The target is a DUF2383 domain-containing protein from Bacteroidota, and the sequence used may be only one domain of it. DUF stands for "domain of unknown function".

Target sequence: MKIKSEEILKGLISVFKINEYRIEVYGKLINMVHSPELQPYFKSQVDESETIIKELNPLMGLLENAESPLHFEDAKMNQSQFYFGMARASKNPRTVMVSCQFGDEYLVKMYKKMLEVLEIKALPYLREILIKHLQNLQTSFKKIESTILENIPNLRIN

The binder is a minibinder of 66 residues.

Starting binder sequence: MSEKKLSEYVERIFDKGEKVKLSNEEFKDIKKYIKEVYKKGEKHPVLDKVFDKKALKKFLEEVPDI

Predicted structure:
Amino acid sequence: MKIKSEEILKGLISVFKINEYRIEVYGKLINMVHSPELQPYFKSQVDESETIIKELNPLMGLLENAESPLHFEDAKMNQSQFYFGMARASKNPRTVMVSCQFGDEYLVKMYKKMLEVLEIKALPYLREILIKHLQNLQTSFKKIESTILENIPNLRIN
Amino acid sequence: MSEKKLSEYVERIFDKGEKVKLSNEEFKDIKKYIKEVYKKGEKHPVLDKVFDKKALKKFLEEVPDI
Repeated sequence: MKIKSEEILKGLISVFKINEYRIEVYGKLINMVHSPELQPYFKSQVDESETIIKELNPLMGLLENAESPLHFEDAKMNQSQFYFGMARASKNPRTVMVSCQFGDEYLVKMYKKMLEVLEIKALPYLREILIKHLQNLQTSFKKIESTILENIPNLRIN
Repeated sequence: MSEKKLSEYVERIFDKGEKVKLSNEEFKDIKKYIKEVYKKGEKHPVLDKVFDKKALKKFLEEVPDI
């Protein structure tokens, strides 16, 4: 059974772009939010997105001629990209944090959808990379979730 | 969805930081609302407060209409 490679390529392009946004916006939060509890989390999110980009880049080269690149129009993937784009455009640390949380929730959904489409044996290296990042996103958020919720009401920028 | 309710959702999400669950239709309405505010050049008390207007307008020009 043949994988619909154009859907996977669209997903990879979107995930790649979203991770570029994540590096920028979590990097902004490092400079905007001086919380000893949140700083390691922001830095880990930058590091994780840098890693996923490096891991995906060779795989995108292997897929580049499966079909012509197409614009991604899945509504759920658009939501993740939209929220990270809003975070990138924001000058308010509370808005950046909230937008990143929504963006990450939808990024988790994007990874899960891509893994549903991938046959286990068709692209085993891509599948491993997506599973790894998905697990890291969920684990990192669970560790910090209560700290984020306690800090959002108190995050004000002047 | 009315303009008043859309403005309230924008405030709740982007200014107050509330975790408001949005249906796909509500998301499309909010995206369209924000794009129309900046397309018309209107001032918006929440959006102007929390976003860099130039950066947001540039990003919104890149977002597909749905």

The structures described here, and every change in binding, are a computational model's predictions; none of it was observed in an experiment. Whether any of these designs really binds is unknown.

The site on the target is mostly helical. One stretch runs from Q79 to A89 and presents F82, Y83, G85, M86 and R88; another includes T95, V98, Q101, F102, E105 and Y106. Loop residues M77 and N78 sit at one edge, and S90, K91 and N92 at another. It is a greasy, partly aromatic surface with polar and charged groups around it.

The starting binder met this surface with all four of its helices. In helix 1, I13 packed against the target's F102, and F14 lay among Y83, M86 and T95. K19, in the loop that follows, formed a salt bridge with the target's E105. Helix 2 supplied N24, hydrogen-bonded to Q79, and F27 and K31, both against F82. V50, F51 and D52 met the stretch from A89 to T95, partly through backbone hydrogen bonds, and A55, L56 and F59 of helix 4 covered F82, G85, M86 and A89.

## Trial 1: F14, I34, F51 and D52

The first candidate carried F14->R, I34->N, F51->M and D52->P. F14 packed on the target's Y83, M86 and T95, and its backbone hydrogen-bonded to T95. I34, in helix 2, only grazed F82 and M86. F51 packed on M86, A89, S90 and T95, while D52 made a backbone-to-backbone hydrogen bond with A89.

The predicted effect was strongly negative, and the starting design remained the incumbent. The model could not place this candidate reliably, so its new contacts cannot be read. F14->R probably hurt, since it put a charge where an aromatic ring had met a greasy surface, but the four mutations were never separated.

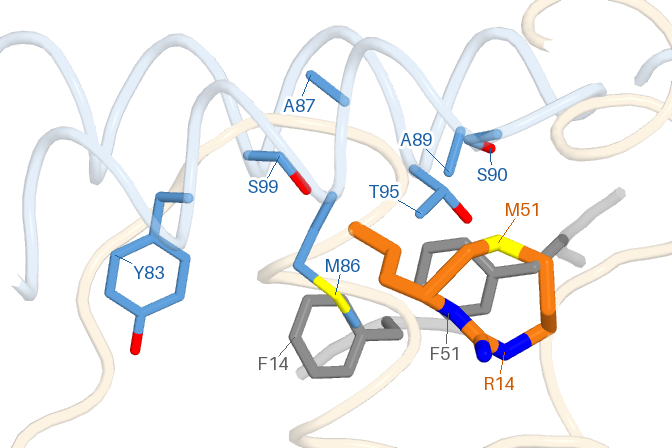
Close-up of F14->R and F51->M laid onto the earlier design's pose, with the old side chains in gray, the new ones in orange and the target's residues, including Y83, M86, A89 and T95, in blue. In every panel, a dashed line is a polar contact in that particular model; only those that persist from model to model count as bonds in the text.

## Trial 2: K19, L22, F27 and I34

This candidate combined K19->N, L22->V, F27->Q and I34->Y. K19 formed the salt bridge with the target's E105. L22, in the same loop, lay at the margin of Y83 and Y106. F27 packed on Q79 and F82, and I34 was again a marginal neighbor of F82 and M86.

Computed binding went down by a large margin, so the incumbent was unchanged. No dependable placement emerged, and the contacts of the new side chains are unknown. One plausible contributor is K19->N, which gave up the positive charge facing E105.

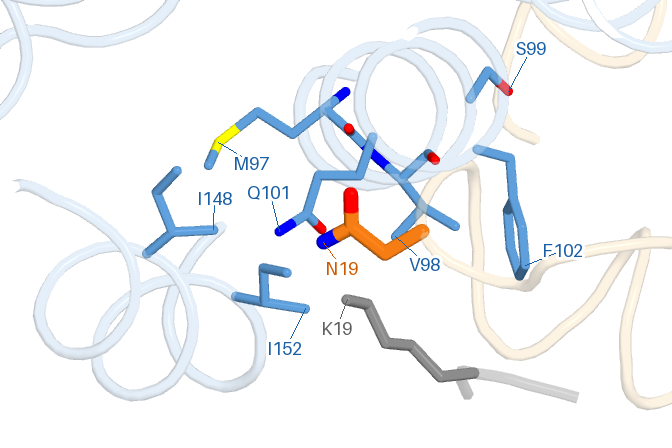
Close-up of K19->N laid onto the earlier design's pose, with the target's V98, Q101 and F102 among the residues drawn.

## Trial 3: K19, V50, A55 and F59

Here the mutations were K19->E, V50->I, A55->D and F59->L. K19 was the partner of the target's E105. V50, in helix 3, used its backbone to hydrogen-bond with S90 and K91 and packed its side chain on T95. A55 rested on A89, and F59 covered F82 and G85.

The model again predicted a large loss, and the incumbent stayed in place. The candidate had no trustworthy pose from which to read contacts. K19->E may have been costly because it set a negative charge near the target's own negative E105, though three other mutations came with it.

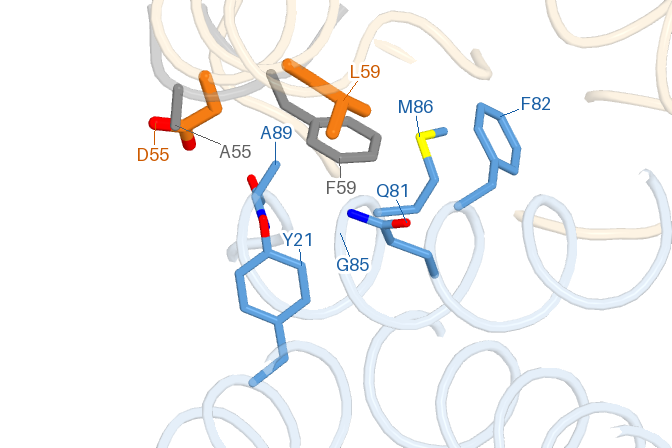
Close-up of A55->D and F59->L laid onto the earlier design's pose, with the target's F82, G85, M86 and A89 among the residues drawn.

## Trial 4: K19, D52, A55 and L56

The next candidate had K19->L, D52->K, A55->V and L56->F. K19 held the salt bridge to the target's E105, and D52 the backbone pairing with A89. A55 sat on A89, and its neighbor L56 packed on both M86 and A89.

Binding was predicted to be far weaker, and nothing was carried forward. With the binder's position unresolved, the replacements' contacts could not be assigned. Leucine at position 19 cannot form a salt bridge with E105, which may account for part of the drop.

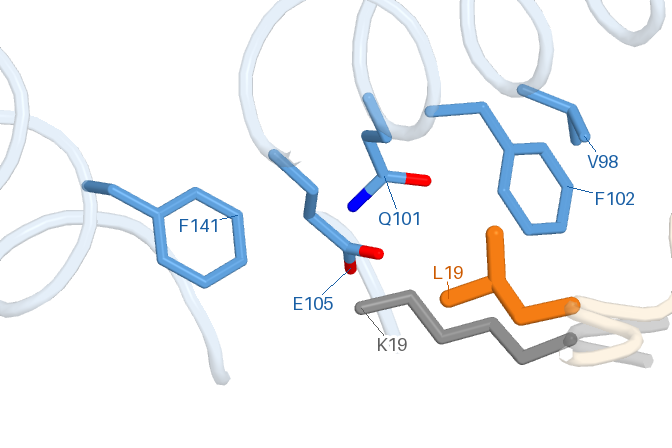
Close-up of K19->L laid onto the earlier design's pose, with the target's V98, Q101, F102 and E105 among the residues drawn.

## Trial 5: N24, V50, L56 and F59

This candidate brought together N24->Q, V50->I, L56->M and F59->K. N24, in helix 2, hydrogen-bonded to the target's Q79. V50 contributed its backbone bonds to S90 and K91 and its packing on T95. L56 touched M86 and A89, and F59 lay on F82 and G85.

The predicted effect was negative, and large. The incumbent therefore still had the starting sequence. The new contacts were too uncertain to interpret. F59->K stands out as a likely problem, because it exchanged an aromatic side chain for a charged one beside F82.

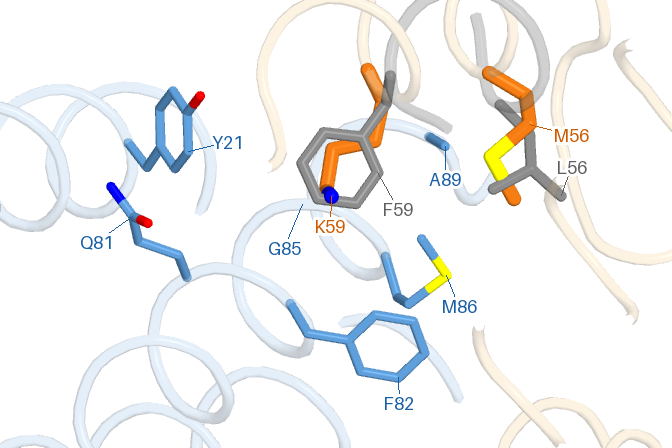
Close-up of L56->M and F59->K, with the target's F82, G85, M86 and A89 among the residues drawn.

## Trial 6: I30

A single mutation, I30->L, was made in helix 2. I30 had no steady contact with the target.

Computed binding went up by a large margin, and I30->L was carried forward into a new incumbent. L30 did not gain a steady contact of its own. Instead, V50 now also packed on the target's N92, and F59 on M86. As this was the only mutation, the gain belongs to it, but the contacts do not explain how a residue off the interface had so large an effect.

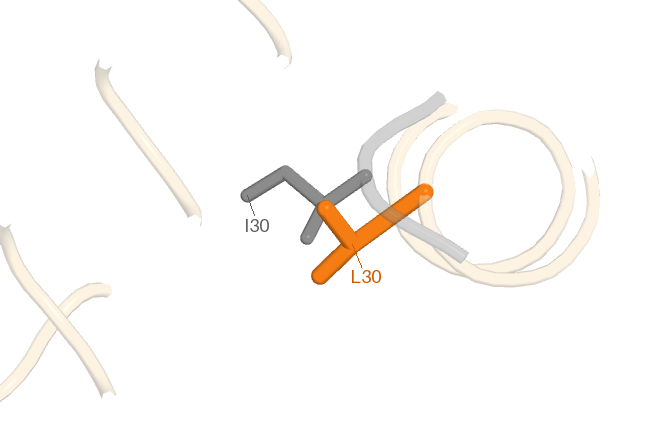
Close-up of I30->L, with no target residue close enough to be drawn.

## Trial 7: K31, A55, V63 and I66

Built on L30, this candidate added K31->Y, A55->E, V63->N and I66->V. K31 packed on the target's F82, and its side chain hydrogen-bonded to the backbone of M77. A55 packed on A89, and V63, near the binder's C-terminus, packed on M77. I66, the last residue, had no steady contact.

The predicted effect was positive, and all four mutations were kept in the new incumbent. Y31 packed on both M77 and F82, without the former hydrogen bond. E55 still lay on A89 and N63 on M77, while V66 now reached M77. F14 added packing on F82, and L22 a backbone hydrogen bond to Q79; P64 lost its contact with A75. An aromatic ring at position 31 suits the greasy pair M77 and F82, a likely but unproven part of the gain.

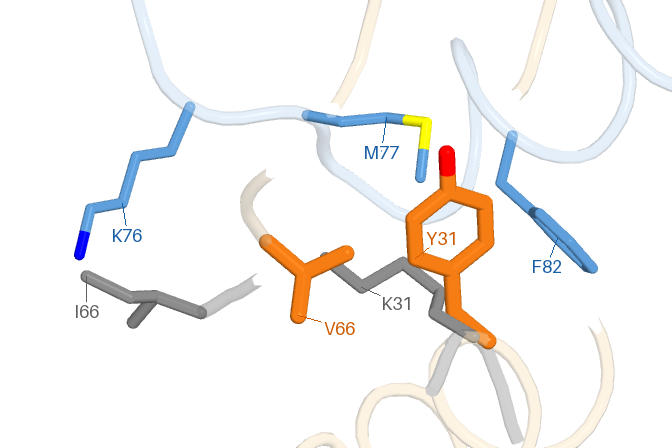
Close-up of K31->Y and I66->V, with the target's K76, M77 and F82 drawn.

## Trial 8: F14, E18, E55 and D65

The mutations were F14->H, E18->W, E55->F and D65->M. F14 now packed on the target's F82, Y83, M86 and T95, with its backbone still bonded to T95. E18 was at the fringe of F102, and D65 at the fringe of M77. E55 packed on A89.

Computed binding went down sharply, leaving the incumbent as it was. The candidate's pose was too uncertain to show what the new residues touched. Histidine is smaller and more polar than phenylalanine, so F14->H may have weakened the packing, but this trial cannot isolate it.

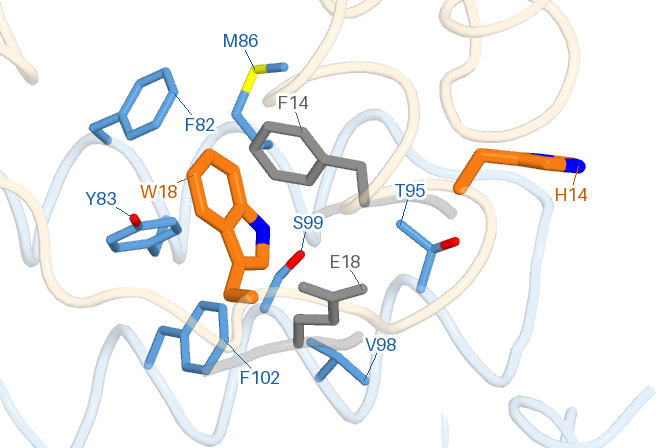
Close-up of F14->H and E18->W laid onto the earlier design's pose, with the target's F82, Y83, M86 and F102 among the residues drawn.

## Trial 9: F14, E18, F59 and V66

F14->H appeared again, this time with E18->R, F59->H and V66->A. F14 had the same contacts as before, and E18 was still only marginal to the target's F102. F59 packed on M77, F82, G85 and M86, and V66 on M77.

The result was another large predicted loss, with no change to the incumbent. Once more the model gave no firm position for the binder. Two phenylalanines had been exchanged for more polar histidines on a greasy surface, which probably mattered, although their separate effects are unknown.

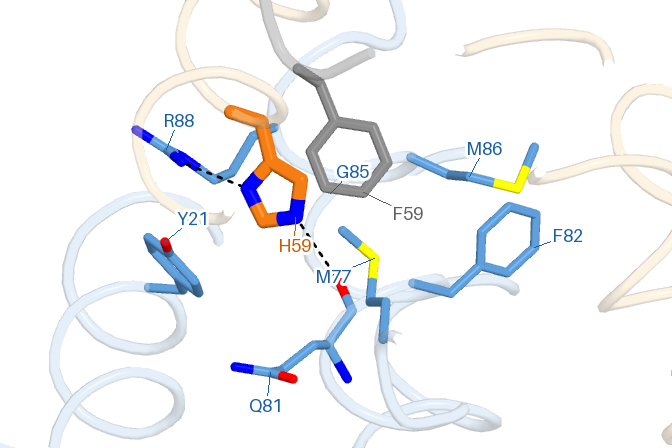
Close-up of F59->H, with the target's M77, F82, G85 and M86 among the residues drawn.

## Trial 10: N24

This candidate tested N24->E alone. N24 hydrogen-bonded to the target's Q79.

Computed binding was about the same, and the incumbent kept N24. E24 also hydrogen-bonded to Q79. Both side chains are polar and able to make such a bond, which probably explains why the exchange was nearly neutral.

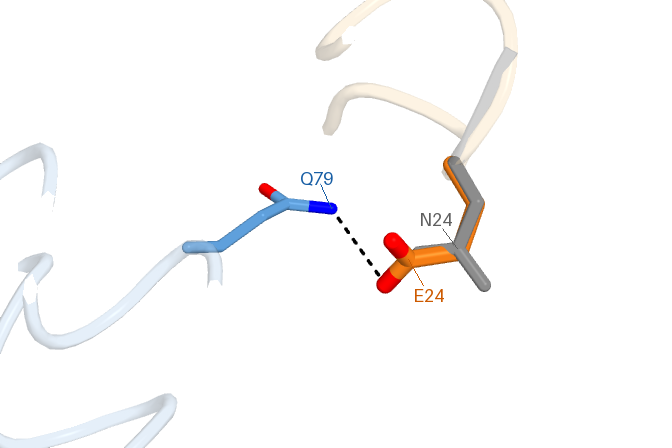
Close-up of N24->E, with the target's Q79 drawn.

## Trial 11: L22, N24, Y31 and D65

Four mutations came together: L22->M, N24->K, Y31->K and D65->E. L22 made a backbone hydrogen bond to the target's Q79, and N24 another hydrogen bond to the same residue. Y31 packed on M77 and F82, and D65 was only marginally near M77.

The predicted effect was negative, plainly though not drastically, and the incumbent stood. M22 lost the backbone bond and merely skirted Q79 and Y83, while K24 had no steady contact. K31 still packed on M77 and F82 and hydrogen-bonded to the backbone of M77. E65 was marginal to A75 and M77, and V66 lost its packing on M77. The missing hydrogen bonds to Q79 may have contributed, but no single mutation can be blamed.

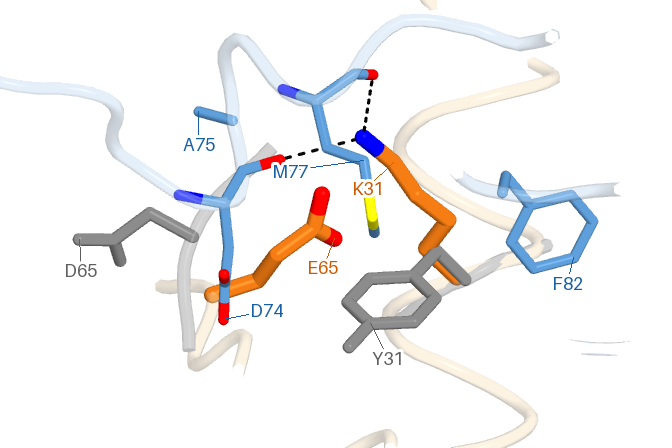
Close-up of Y31->K and D65->E, with the target's D74, A75, M77 and F82 drawn.

## Trial 12: S7, I13, N24 and V66

This candidate carried S7->K, I13->M, N24->E and V66->L. S7, in helix 1, had no steady contact. I13 packed on the target's F102, N24 hydrogen-bonded to Q79, and V66 packed on M77.

Computed binding went up, and all four mutations entered the new incumbent. K7 remained free of steady contacts, M13 moved its packing to Y83, E24 kept the bond to Q79, and L66 stayed on M77. Elsewhere, K19 hydrogen-bonded to Q101, E55 formed a salt bridge with R88, and the backbone of D15 switched from R94 to N92. F14 lost its packing on Y83 and T95. The salt bridge joins opposite charges and may have helped, but the gain belongs to the set.

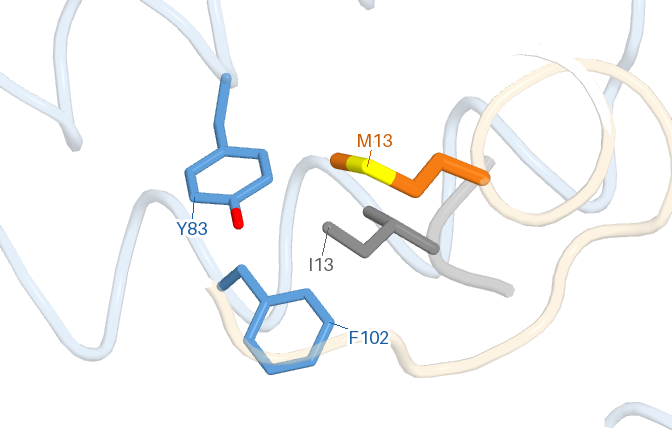
Close-up of I13->M, with the target's Y83 and F102 drawn.

## Trial 13: Y31, D52, E55 and N63

The mutations here were Y31->F, D52->S, E55->A and N63->I. Y31 packed on the target's M77 and F82, and D52 kept its backbone pairing with A89. E55 paired with R88 and packed on A89. N63 now hydrogen-bonded to Y21 and Q81 as well as packing on M77.

The model predicted a large drop, and the incumbent was retained. Its new contacts could not be trusted. Isoleucine has no polar side-chain group to replace N63's hydrogen bonds, a probable cost, though it was mixed with three others.

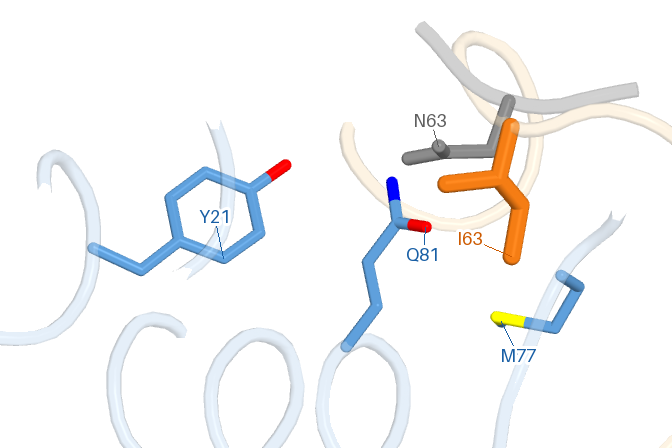
Close-up of N63->I, with the target's Y21, M77 and Q81 drawn.

## Trial 14: M13, E24, E61 and N63

This candidate returned two positions to their starting residues, M13->I and E24->N, and added E61->D and N63->V. M13 packed on the target's Y83, and E24 hydrogen-bonded to Q79. E61 had no steady contact. N63 bonded to Y21 and Q81 and packed on M77.

Computed binding fell by a wide margin, and none of the four was carried forward. I13 went back to F102, N24 came only marginally near Q79, and D61 touched nothing steadily. V63 kept M77 but not the hydrogen bonds. K19 exchanged its bond to Q101 for a salt bridge with E105, F14 regained Y83, F59 gained F82, and E55 lost its salt bridge with R88. The loss of polar contacts at position 63 is a reasonable suspect, not an isolated cause.

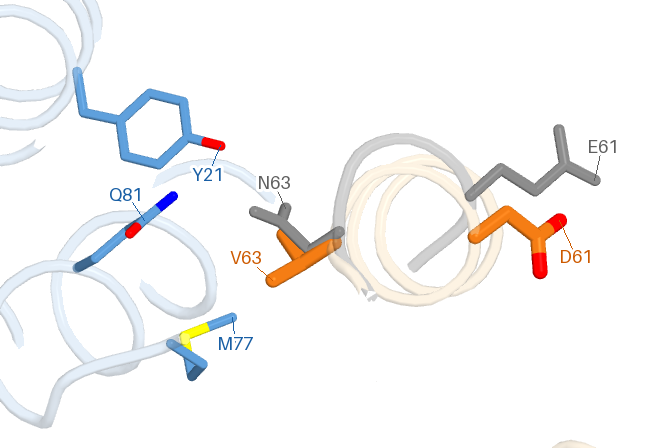
Close-up of N63->V and E61->D, with the target's Y21, M77 and Q81 drawn.

## Trial 15: F14, K19, K21 and D52

F14->L, K19->Y, K21->W and D52->Q were tried together. F14 packed on the target's F82 and M86, with its backbone bonded to T95. K19 hydrogen-bonded to Q101 and packed on F102, while K21 formed a salt bridge with E105. D52 supplied its backbone bond to A89.

The predicted effect was strongly negative, and the incumbent did not change. No reliable pose was available for judging the new contacts. Replacing both lysines removed two positive charges near the target's acidic E105, a likely part of the loss.

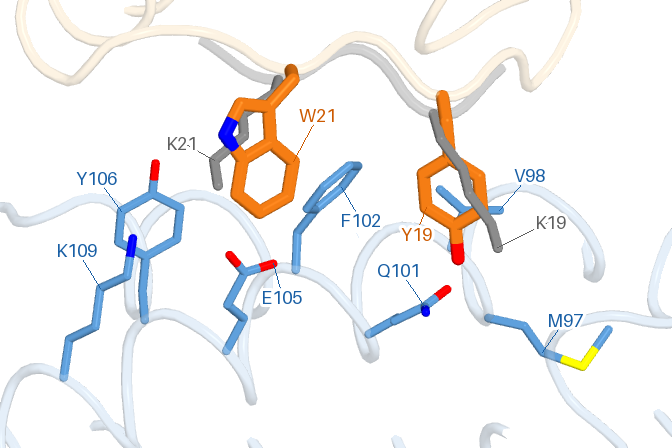
Close-up of K19->Y and K21->W laid onto the earlier design's pose, with the target's Q101, F102, E105 and Y106 among the residues drawn.

## Trial 16: F27, L30, E61 and N63

This candidate combined F27->L, L30->I, E61->D and N63->V. F27 packed on the target's M77, N78, Q79 and F82, and L30 now packed on F82. E61 had no steady contact, and N63 had its hydrogen bonds to Y21 and Q81 and its packing on M77.

Binding was computed to be much weaker, so the incumbent held. The binder also settled in a different pose: L27 packed on G85, V63 on T95 and V98, and neither I30 nor D61 had a steady contact. Because the whole binder had moved, these contacts cannot assign the loss to one residue.

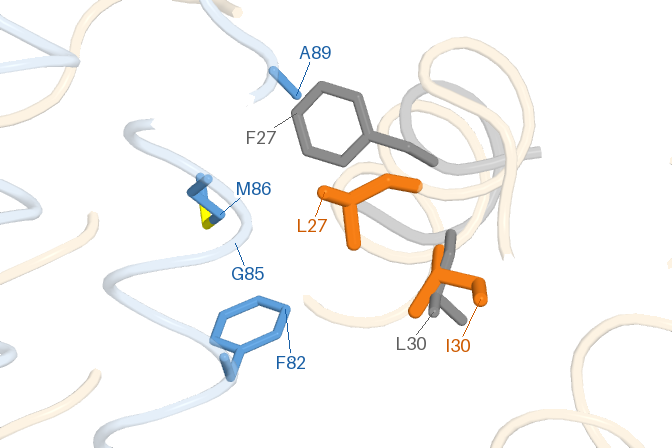
Close-up of F27->L and L30->I, with the old binder laid onto the new pose and the target's F82, G85, M86 and A89 drawn.

## Trial 17: N63

N63->V was now tested alone. N63 hydrogen-bonded to the target's Y21 and Q81 and packed on M77.

Computed binding went down by a large margin, and the incumbent kept N63. V63 still packed on M77 but lost both hydrogen bonds. Other contacts shifted too: M13 gained F102, F14 gained T95, and K19 left Q101 for a salt bridge with E145, while D15 lost its bond to N92 and F27 its packing on M77. With one mutation, the loss can be assigned to position 63, probably because valine cannot make the polar contacts.

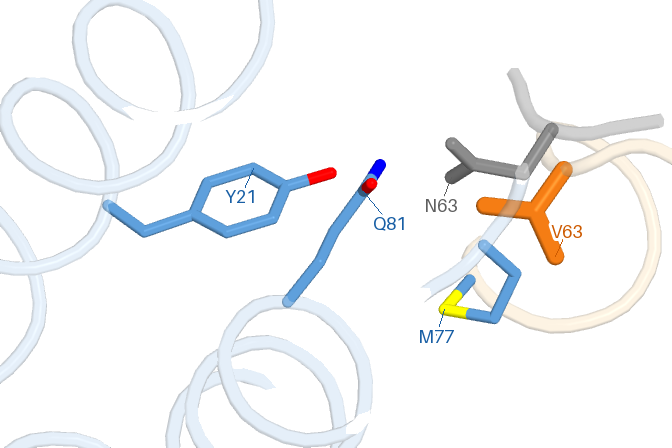
Close-up of N63->V, with the target's Y21, M77 and Q81 drawn.

## Trial 18: K19, V50, F51 and E55

The mutations were K19->E, V50->I, F51->V and E55->D. K19 hydrogen-bonded to the target's Q101 and packed on F102. V50 paired through its backbone with K91, F51 packed on M86, A89 and S90, and E55 joined R88 by a salt bridge and packed on A89.

The predicted effect was negative, a plain loss, and the incumbent remained. E19 packed on V98, and I50 kept the backbone pairing. V51 retained only A89, and D55 packed on R88 and A89 without the salt bridge. M13 and L22 gained backbone bonds to T95 and Y83, respectively, and F14 exchanged F82 for T95, while M13 no longer packed on Y83. Valine is smaller than phenylalanine, which fits the reduced contact at position 51, but the loss is shared among four mutations.

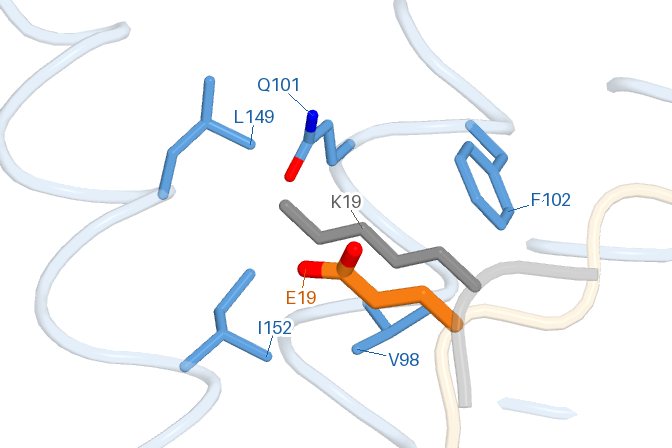
Close-up of K19->E, with the target's V98, Q101, F102 and L149 among the residues drawn.

## Trial 19: L30

L30->V was made alone. L30 packed on the target's F82.

Computed binding hardly moved, and the incumbent retained L30. V30 made only marginal contact with F82. That packing therefore seems to matter little by itself, and the contacts leave the earlier effect of I30->L unexplained.

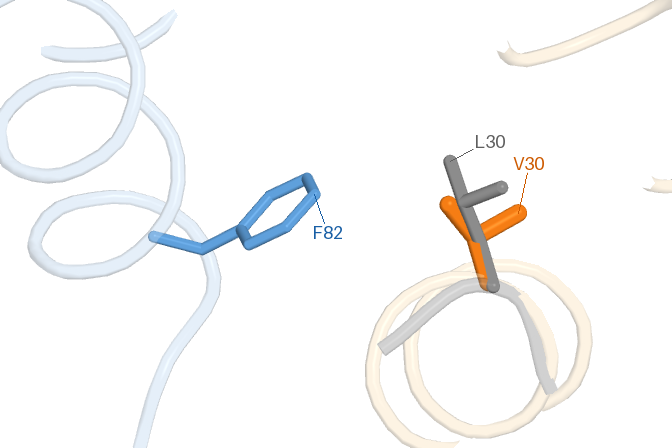
Close-up of L30->V, with the target's F82 drawn.

## The best design

The overall best was the candidate from trial 12, predicted to bind far better than the starting design. It differs from the start by S7->K, I13->M, N24->E, I30->L, K31->Y, A55->E, V63->N and I66->L.

Final binder sequence: MSEKKLKEYVERMFDKGEKVKLSEEEFKDLYKYIKEVYKKGEKHPVLDKVFDKKELKKFLEENPDL

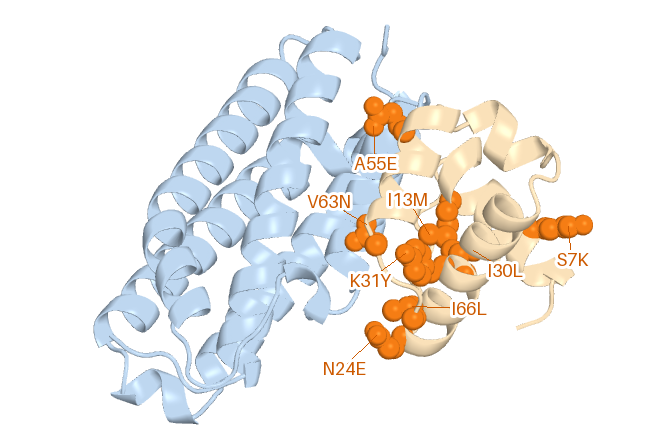
The whole final complex, with the target in pale blue, the binder in pale orange and the side chains that differ from the start as orange spheres.

## What this target wants from a binder

The predictions favor a greasy, largely aromatic core over the target's F82 and M86. F14, F27 and F59 supply it, helped by F51, L56 and Y31. Every replacement tried at F14, F27, F51 and F59, whether polar, charged or a smaller greasy residue, came in a losing group. That supports keeping these phenylalanines, though none was tested alone. Tyrosine at position 31 arrived in a winning group, and both lysine and phenylalanine there appeared in losing ones.

The clearest polar lesson is at position 63. Asparagine reached the target's Y21 and Q81, and valine alone in its place brought a large predicted loss. At position 24, asparagine and glutamate were nearly equivalent in the single test, both bonding to Q79, so a side chain able to make that bond is a sensible choice.

Charge should complement the target. K19 and K21 lie near the acidic E105, and every replacement of either came in a losing group. E55 pairs with the target's R88; the shorter aspartate lost that salt bridge in a group that did worse. D52 and V50 meet the target through their backbones, and their substitutions also fell only in losing groups, so caution is reasonable there.

Position 30 favors leucine over isoleucine in the starting design, while valine was about as good as leucine later, so neither size nor contact with F82 gives a simple rule. The predictions advise against placing charge or extra polarity in the aromatic core, negative charge near E105, or a purely greasy residue at position 63.